Engineer: The target is a putative lysozyme: MSKYLISIEDSIKDILSTPIGSRVMLPQYGSRLFELIDRRVNDEFRADLSYFVIEAVQRWEKRVQIDEVKLISLRDHKLSFKILLTNGKEIGVEI

The starting nanobody, numbered sequentially along its chain, is: QVQLQESGGGLVQAGGSLRLSCAASGNTERILLMGWYRQAPGKEREFVAAIFSQRLTFYADSVKGRFTISRDNAKNTVYLQMNSLKPEDTAVYYCASNRGDYWGQGTQVTVSS

Co-folded model of the target and the binder:
Amino acid sequence: MSKYLISIEDSIKDILSTPIGSRVMLPQYGSRLFELIDRRVNDEFRADLSYFVIEAVQRWEKRVQIDEVKLISLRDHKLSFKILLTNGKEIGVEI
Amino acid sequence: QVQLQESGGGLVQAGGSLRLSCAASGNTERILLMGWYRQAPGKEREFVAAIFSQRLTFYADSVKGRFTISRDNAKNTVYLQMNSLKPEDTAVYYCASNRGDYWGQGTQVTVSS
Repeated sequence: MSKYLISIEDSIKDILSTPIGSRVMLPQYGSRLFELIDRRVNDEFRADLSYFVIEAVQRWEKRVQIDEVKLISLRDHKLSFKILLTNGKEIGVEI
Repeated sequence: QVQLQESGGGLVQAGGSLRLSCAASGNTERILLMGWYRQAPGKEREFVAAIFSQRLTFYADSVKGRFTISRDNAKNTVYLQMNSLKPEDTAVYYCASNRGDYWGQGTQVTVSS
């Protein structure tokens, strides 16, 4: 067990909670999930959620592949969802 | 650069079916999401359906149960099977990659009553 590597779960959560443009030294790092906060929840929203999660994670976290992204809720400006990885693990995320 | 080419549009009676195709060419390795949008005269473009690699499909409420999106990886082609067509489905249908990074030219679908 190596303490020199960020866990996959912590890496994914960091990527998804970081707005693109917010890191001065690496402005392309992060996700576009914050574009969704004021949107109406419909199937277009769910497609965009899946796209924003998959594009960000596949770009910045190479150790995993995403199988599904499922919305849990959008409530009080908090977006909650879960990610199913191809290895069968699930990761809950709230931003 | 990605080029998207739609085909399969036409005139059909209400209750009928059409199958739209969207062939992708060029630098397709960065395409995660393929989708269909439509625009009727005097209306804004609206989402119809989208597909990720094999597992995730999404549909506008107005087409659920009637339309099916699918893909053929060997041909880099995405399909929209449209059944039980209604006059309100009349529109130009556009294929798009990655929520609109690239668009096709559109194919007209006209549903007569």

Analyst: All structures and outcomes here are computed predictions, with nothing measured in a lab.

Engineer: The first step is F58Y+Y59F+R99W. The binder's F58 lies against target D43, R46, A47 and S50, and Y59 makes a backbone hydrogen bond to D43. Binder R99 touches target Y51 and F52 and pairs with D48, close to the positive R32 and R39.

Analyst: The modelled interaction gets much weaker, and the binder has no reliable placement. Tryptophan may be too bulky at 99, but the three mutations are not separated.

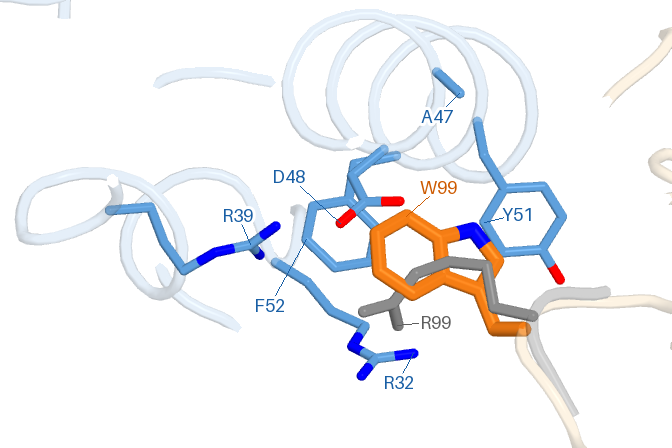
R99W is shown with the old side chain gray, the new one orange, and target R32, R39, D48, Y51 and F52 blue. These views use one predicted model apiece and draw its polar contacts as dashes; some don't hold up in repeat predictions, and the text doesn't count them.

Engineer: What about L32V+S53N+R99M? Besides replacing that arginine, it changes binder L32, which touches target Y51, I54 and E55, and S53, which has no steady partner.

Analyst: Predicted affinity is about the same, so the start remains the running best. V32 keeps Y51 and I54, N53 grazes target D67, and M99 meets D48 and Y51 without a salt bridge. Binder D101 gains a hydrogen bond to Y51, while binder F52 loses S50 and Y51, so gains and losses may cancel.

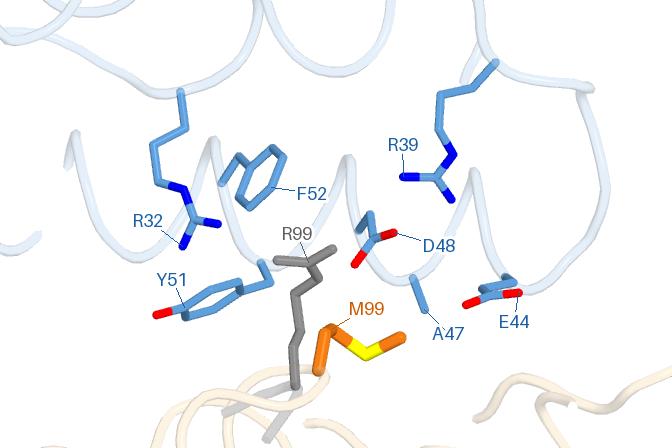
R99M is shown among target R32, R39, D48, Y51 and F52.

Engineer: Binder L56 rests against target E68. What does L56K do?

Analyst: It is predicted to be harmless, but is not kept. Lysine adds a salt bridge with E68, perhaps worth little more than the water both charges give up.

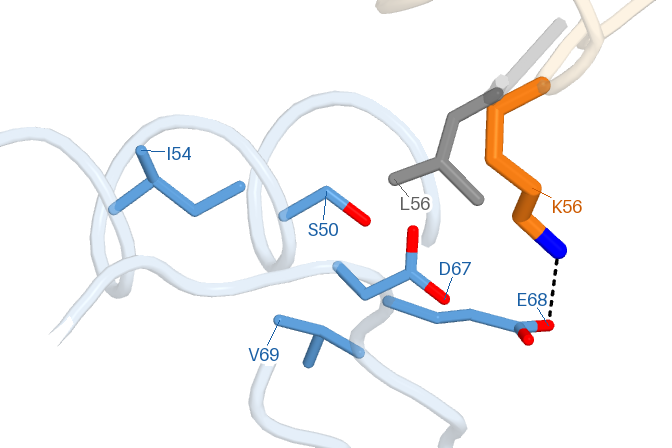
L56K is shown near target D67, E68 and V69.

Engineer: And L32V+F52V+R99M? Binder L32 and R99 both touch target Y51, and binder F52 covers S50, Y51 and I54.

Analyst: Predicted affinity is higher, and this becomes the running best. V52 sits on target A47, S50 and Y51, V32 on Y51 and I54, and M99 on D48, Y51 and F52. Binder L33 reaches A47, and R55 gains a hydrogen bond to the D67 backbone. Since L32V+R99M brings no gain alongside S53N, a smaller residue at 52 may help the binder settle, though F52V is not tested alone.

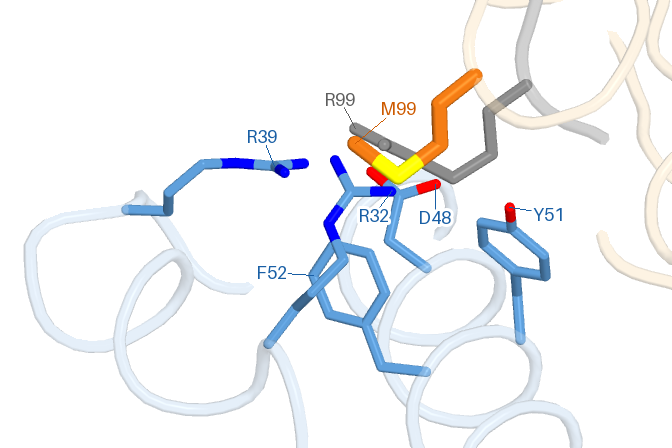
R99M is shown beside target D48, Y51 and F52, with R32 and R39.

Engineer: In that design, binder Y59 only brushes target D43. How does Y59T fare?

Analyst: The modelled interaction holds steady, and the running best stays. Threonine brushes D43 too, suggesting that the ring contributes little.

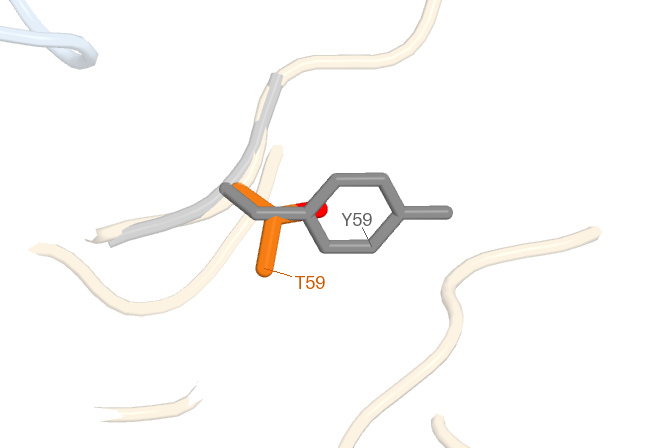
Y59T is shown with no target residue near enough to draw.

Engineer: Next is V52F+F58L+M99E. Binder V52 contacts target A47, S50 and Y51; F58 contacts R46 and A47; M99 contacts D48, Y51 and F52.

Analyst: This variant is far less likely to bind, by the model, and no dependable complex emerges. Glutamate may be repelled by D48, although the other two mutations could also be responsible.

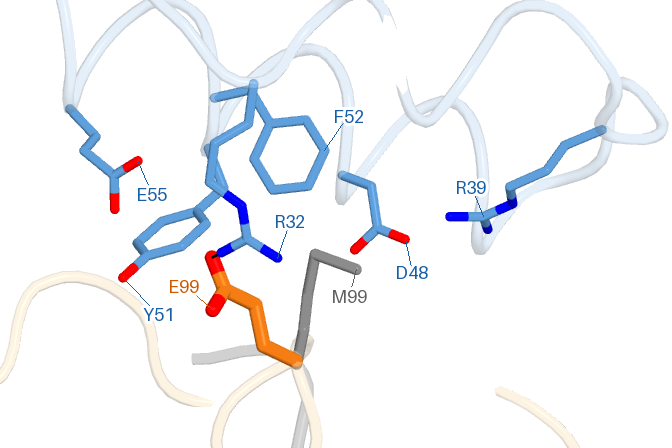
M99E is shown with target R32, R39, D48, Y51 and F52.

Engineer: Suppose the same three residues change by V52F+F58L+M99A instead.

Analyst: Predicted affinity is again much lower. Binder F52 meets Y51 and I54, L58 keeps only A47, and A99 loses D48. Despite some new framework contacts, binder K64 loses its salt bridge with target D43. With no added charge to blame, poorer packing along the helix seems likely.

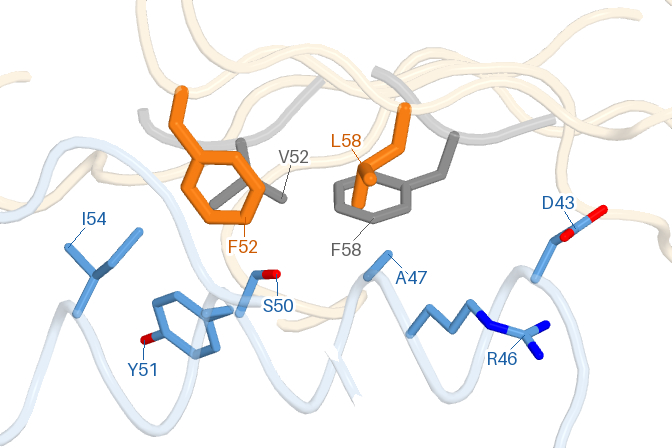
V52F+F58L is shown against target R46, A47, S50, Y51 and I54.

Engineer: Binder N98 leans on target Y51. What happens with N98F?

Analyst: The modelled interaction gets weaker. F98 still meets Y51, binder Y37 gains a hydrogen bond to target E44, and binder L33 loses A47. These contacts do not clearly explain the decline.

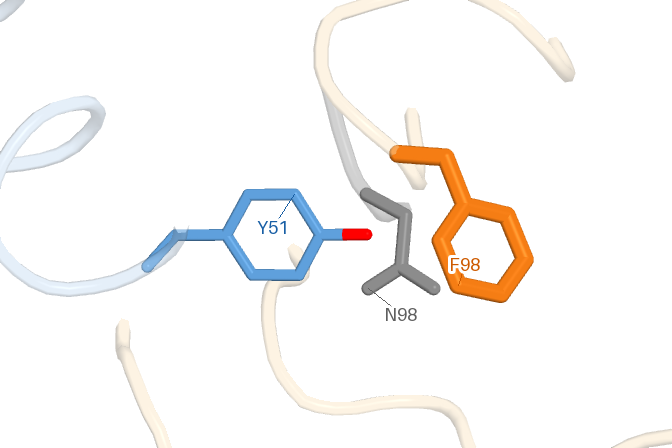
N98F is shown beside target Y51.

Engineer: Then comes L33E+R55K+Y59F. Binder L33 touches target A47 and Y51, and Y59 grazes D43. Binder R55 pairs with D67 and hydrogen bonds to the backbone of target I66 and D67.

Analyst: Predicted affinity hardly moves, and none is kept. E33 retains Y51, K55 keeps the salt bridge without the backbone bonds, and F59 still grazes D43. A positive charge at 55 may suffice while it reaches D67.

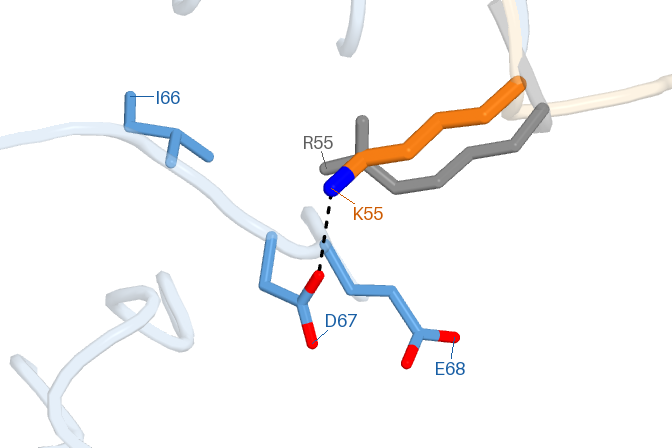
R55K is shown with target I66, D67 and E68.

Engineer: What of F58L+Y59K+M99R? Binder F58 lies on target R46 and A47, Y59 skims D43, and M99 meets D48, Y51 and F52.

Analyst: The combination is predicted to be very harmful, leaving no trustworthy binding position. Losing the ring at 58 and returning a positive charge near target R39 could both contribute.

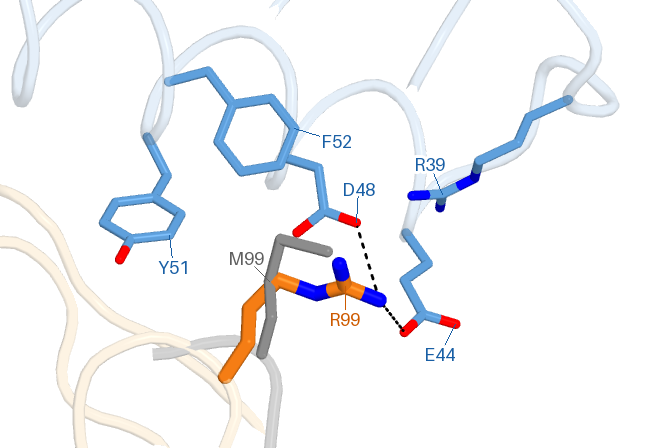
M99R is shown near target R39, D48, Y51 and F52.

Engineer: How about L33M+V52T+R55K? Binder L33 and V52 share target A47 and Y51, V52 also touches S50, and R55 holds I66 and D67.

Analyst: It is less likely to bind, by the model. M33 keeps both contacts, but T52 trades its three for I54, and K55 has no steady partner. Threonine is shaped like valine, so its polarity may be the problem, though it is not isolated here.

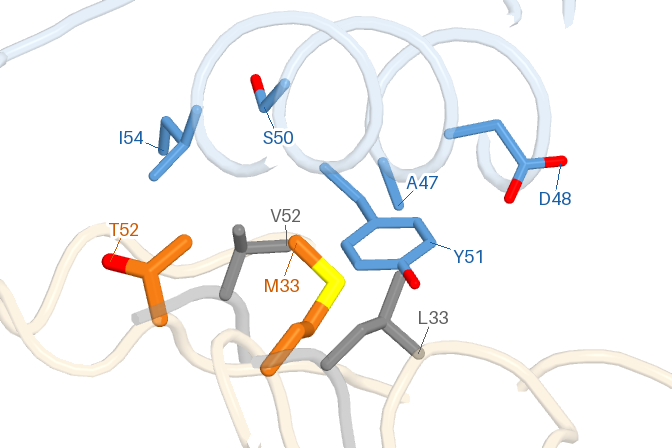
L33M+V52T is shown with target A47, S50, Y51 and I54.

Engineer: And V52A alone, at that same contact with target A47, S50 and Y51?

Analyst: Predicted affinity is lower. A52 merely grazes I54, and binder R55 loses its bond to the D67 backbone. Alanine is probably too small to fill the space against the helix.

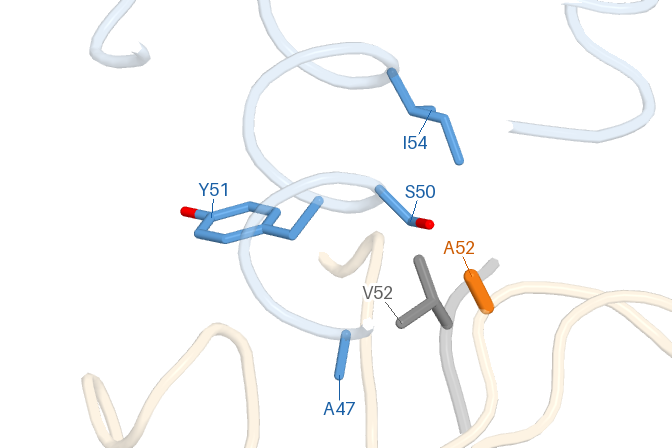
V52A is shown facing target A47, S50, Y51 and I54.

Engineer: Consider R55H+L56S+F58E. Binder R55 pairs with target D67, L56 touches E68, and F58 covers R46 and A47.

Analyst: The modelled interaction gets far weaker, with no credible placement. The variant gives up a positive charge facing an acidic strand and two hydrophobic side chains, any of which might matter.

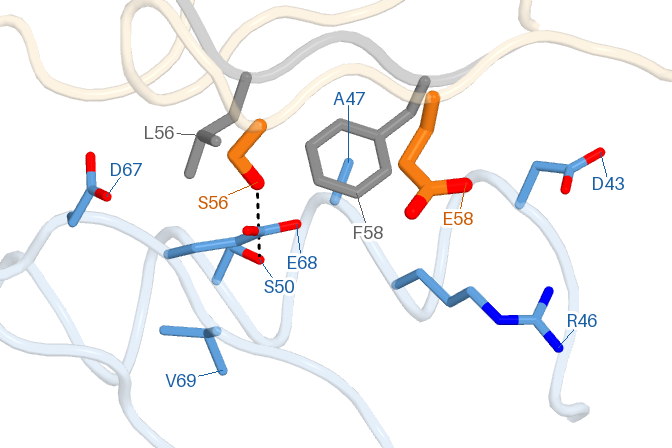
L56S+F58E is shown with target R46, A47, D67 and E68.

Engineer: What follows from V52W+S53W+R55N? Binder V52 sits on target A47, S50 and Y51, S53 brushes I54, and R55 engages I66 and D67.

Analyst: Binding is much less likely, by the model, and the arrangement is too uncertain to read contacts from. Two tryptophans may crowd the helix, and asparagine cannot form the salt bridge.

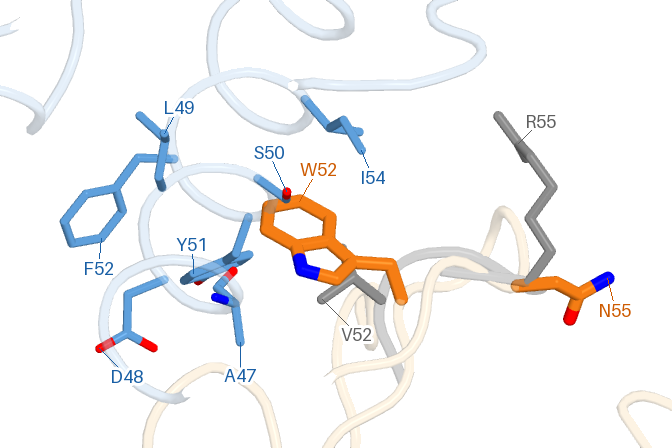
V52W+R55N is shown overlaid on the earlier design's pose, near target A47, S50, Y51 and I54.

Engineer: Back at binder L56, which touches target E68, what does L56M do?

Analyst: The modelled interaction gets stronger, and M56 joins the running best. It keeps E68 and adds target S50 and V69, although R55 loses its bond to the D67 backbone. A long, flexible, uncharged chain seems to fit between helix and strand better than leucine or lysine.

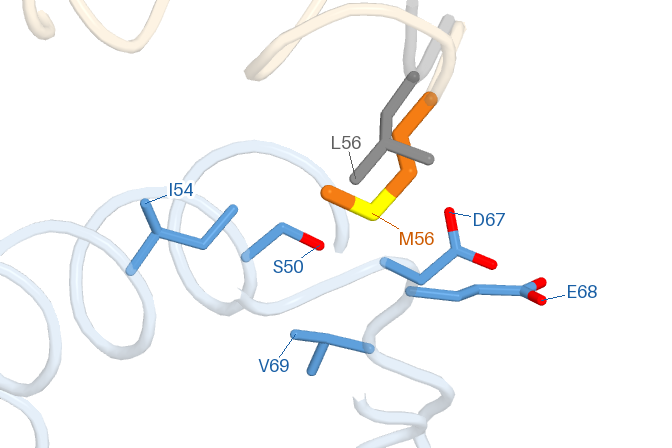
L56M is shown among target S50, E68 and V69.

Engineer: On that design comes L33A+S53N+Q54N. Binder L33 touches target A47 and Y51, S53 skims I54, and binder Q54 has no steady contact.

Analyst: Together they are predicted to be helpful, and all three carry forward. N53 rests on I54 and hydrogen bonds to the I66 and D67 backbone, A33 only grazes Y51, and N54 stays free. R55 adds a salt bridge with E68, while M99 shifts from target D48 and F52 to A47. The new bonds to the strand may explain the gain, but S53N also appears in an earlier neutral combination, so context probably matters.

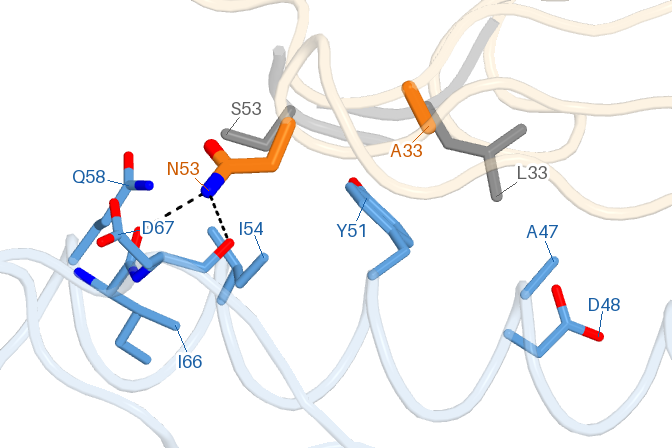
L33A+S53N is shown with target A47, Y51, I54, I66 and D67.

Engineer: Now take V52N+R55N+F58V. Binder V52 touches target A47, S50 and Y51; R55 pairs with D67 and E68; F58 covers D43, R46 and A47.

Analyst: Predicted affinity is far lower, and the binder finds no convincing position. Two hydrophobic contacts and both of R55's salt bridges are presumably compromised at once.

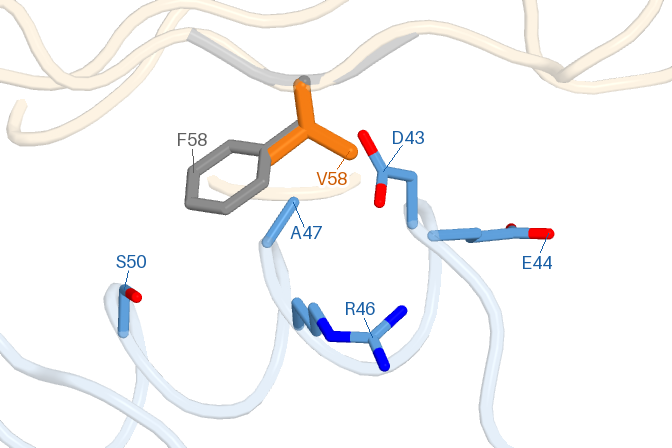
F58V is shown overlaid on the earlier design's pose, beside target D43, R46 and A47.

Engineer: What about F58Y by itself, where the ring covers target D43, R46 and A47?

Analyst: It is predicted to be harmless, and the running best keeps F58. Tyrosine preserves those contacts and adds a hydrogen bond to target S50, so the ring appears to matter more than the hydroxyl.

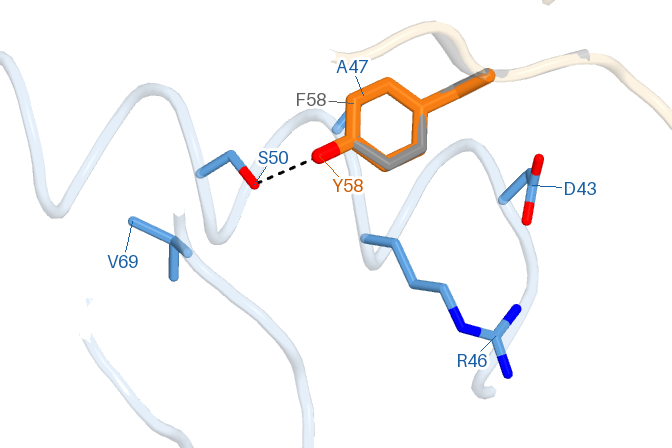
F58Y is shown with target D43, R46, A47 and S50.

Engineer: And V52I+F58M+Y59T? Besides that ring, it replaces binder V52, on target A47, S50 and Y51, and Y59, with its backbone hydrogen bond to D43.

Analyst: The modelled interaction gets much weaker. I52 loses A47, M58 loses D43, and T59 only skims D43. The salt bridges from binder R55 to E68 and K64 to D43 disappear, and binder D61 approaches the like-charged D43. Modest changes of shape may together shift the whole binder.

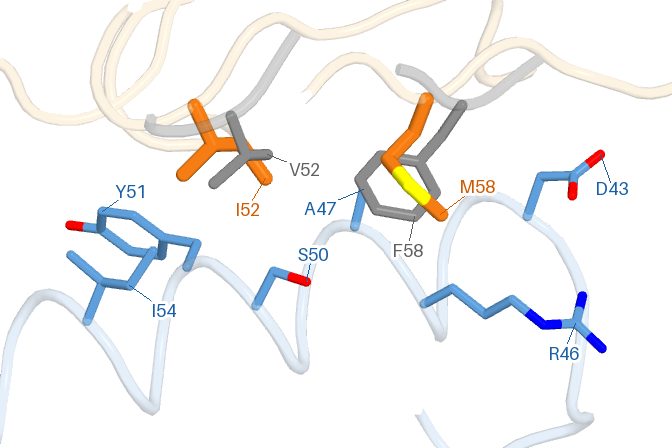
V52I+F58M is shown against target D43, R46, A47, S50 and Y51.

Engineer: Which design is best overall?

Analyst: The one carrying L32V+L33A+F52V+S53N+Q54N+L56M+R99M, with a confidently modelled interface and much higher predicted affinity than the start: QVQLQESGGGLVQAGGSLRLSCAASGNTERIVAMGWYRQAPGKEREFVAAIVNNRMTFYADSVKGRFTISRDNAKNTVYLQMNSLKPEDTAVYYCASNMGDYWGQGTQVTVSS

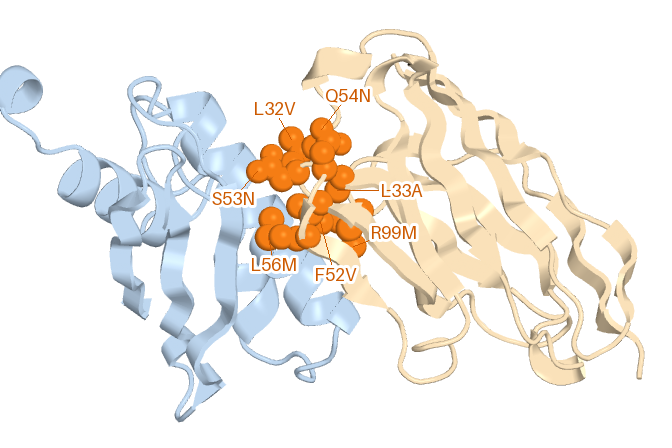
The whole final complex is shown with the target pale blue, the binder pale orange, and side chains that differ from the start as orange spheres.

Engineer: So what does this target want from a binder?

Analyst: Along the target's helix, the predictions favor fitted, mostly hydrophobic packing: valine at binder 52 against A47, S50 and Y51, and phenylalanine or tyrosine at 58 over D43, R46 and A47. Binder V32, N98, M99 and D101 surround target Y51, while framework F47 and K64 hold target D43.

Along the acidic strand, they favor methionine at binder 56, a positive residue at 55 for D67 and E68, and, in this context, asparagine at 53 to bond with the backbone. Binder positions 33 and 59 appear more tolerant.

They disfavor alanine at 52 and phenylalanine at 98. Every combination that removes the ring at 58, or replaces V52 with something polar or larger, also lowers predicted affinity, although those mutations are never tested alone.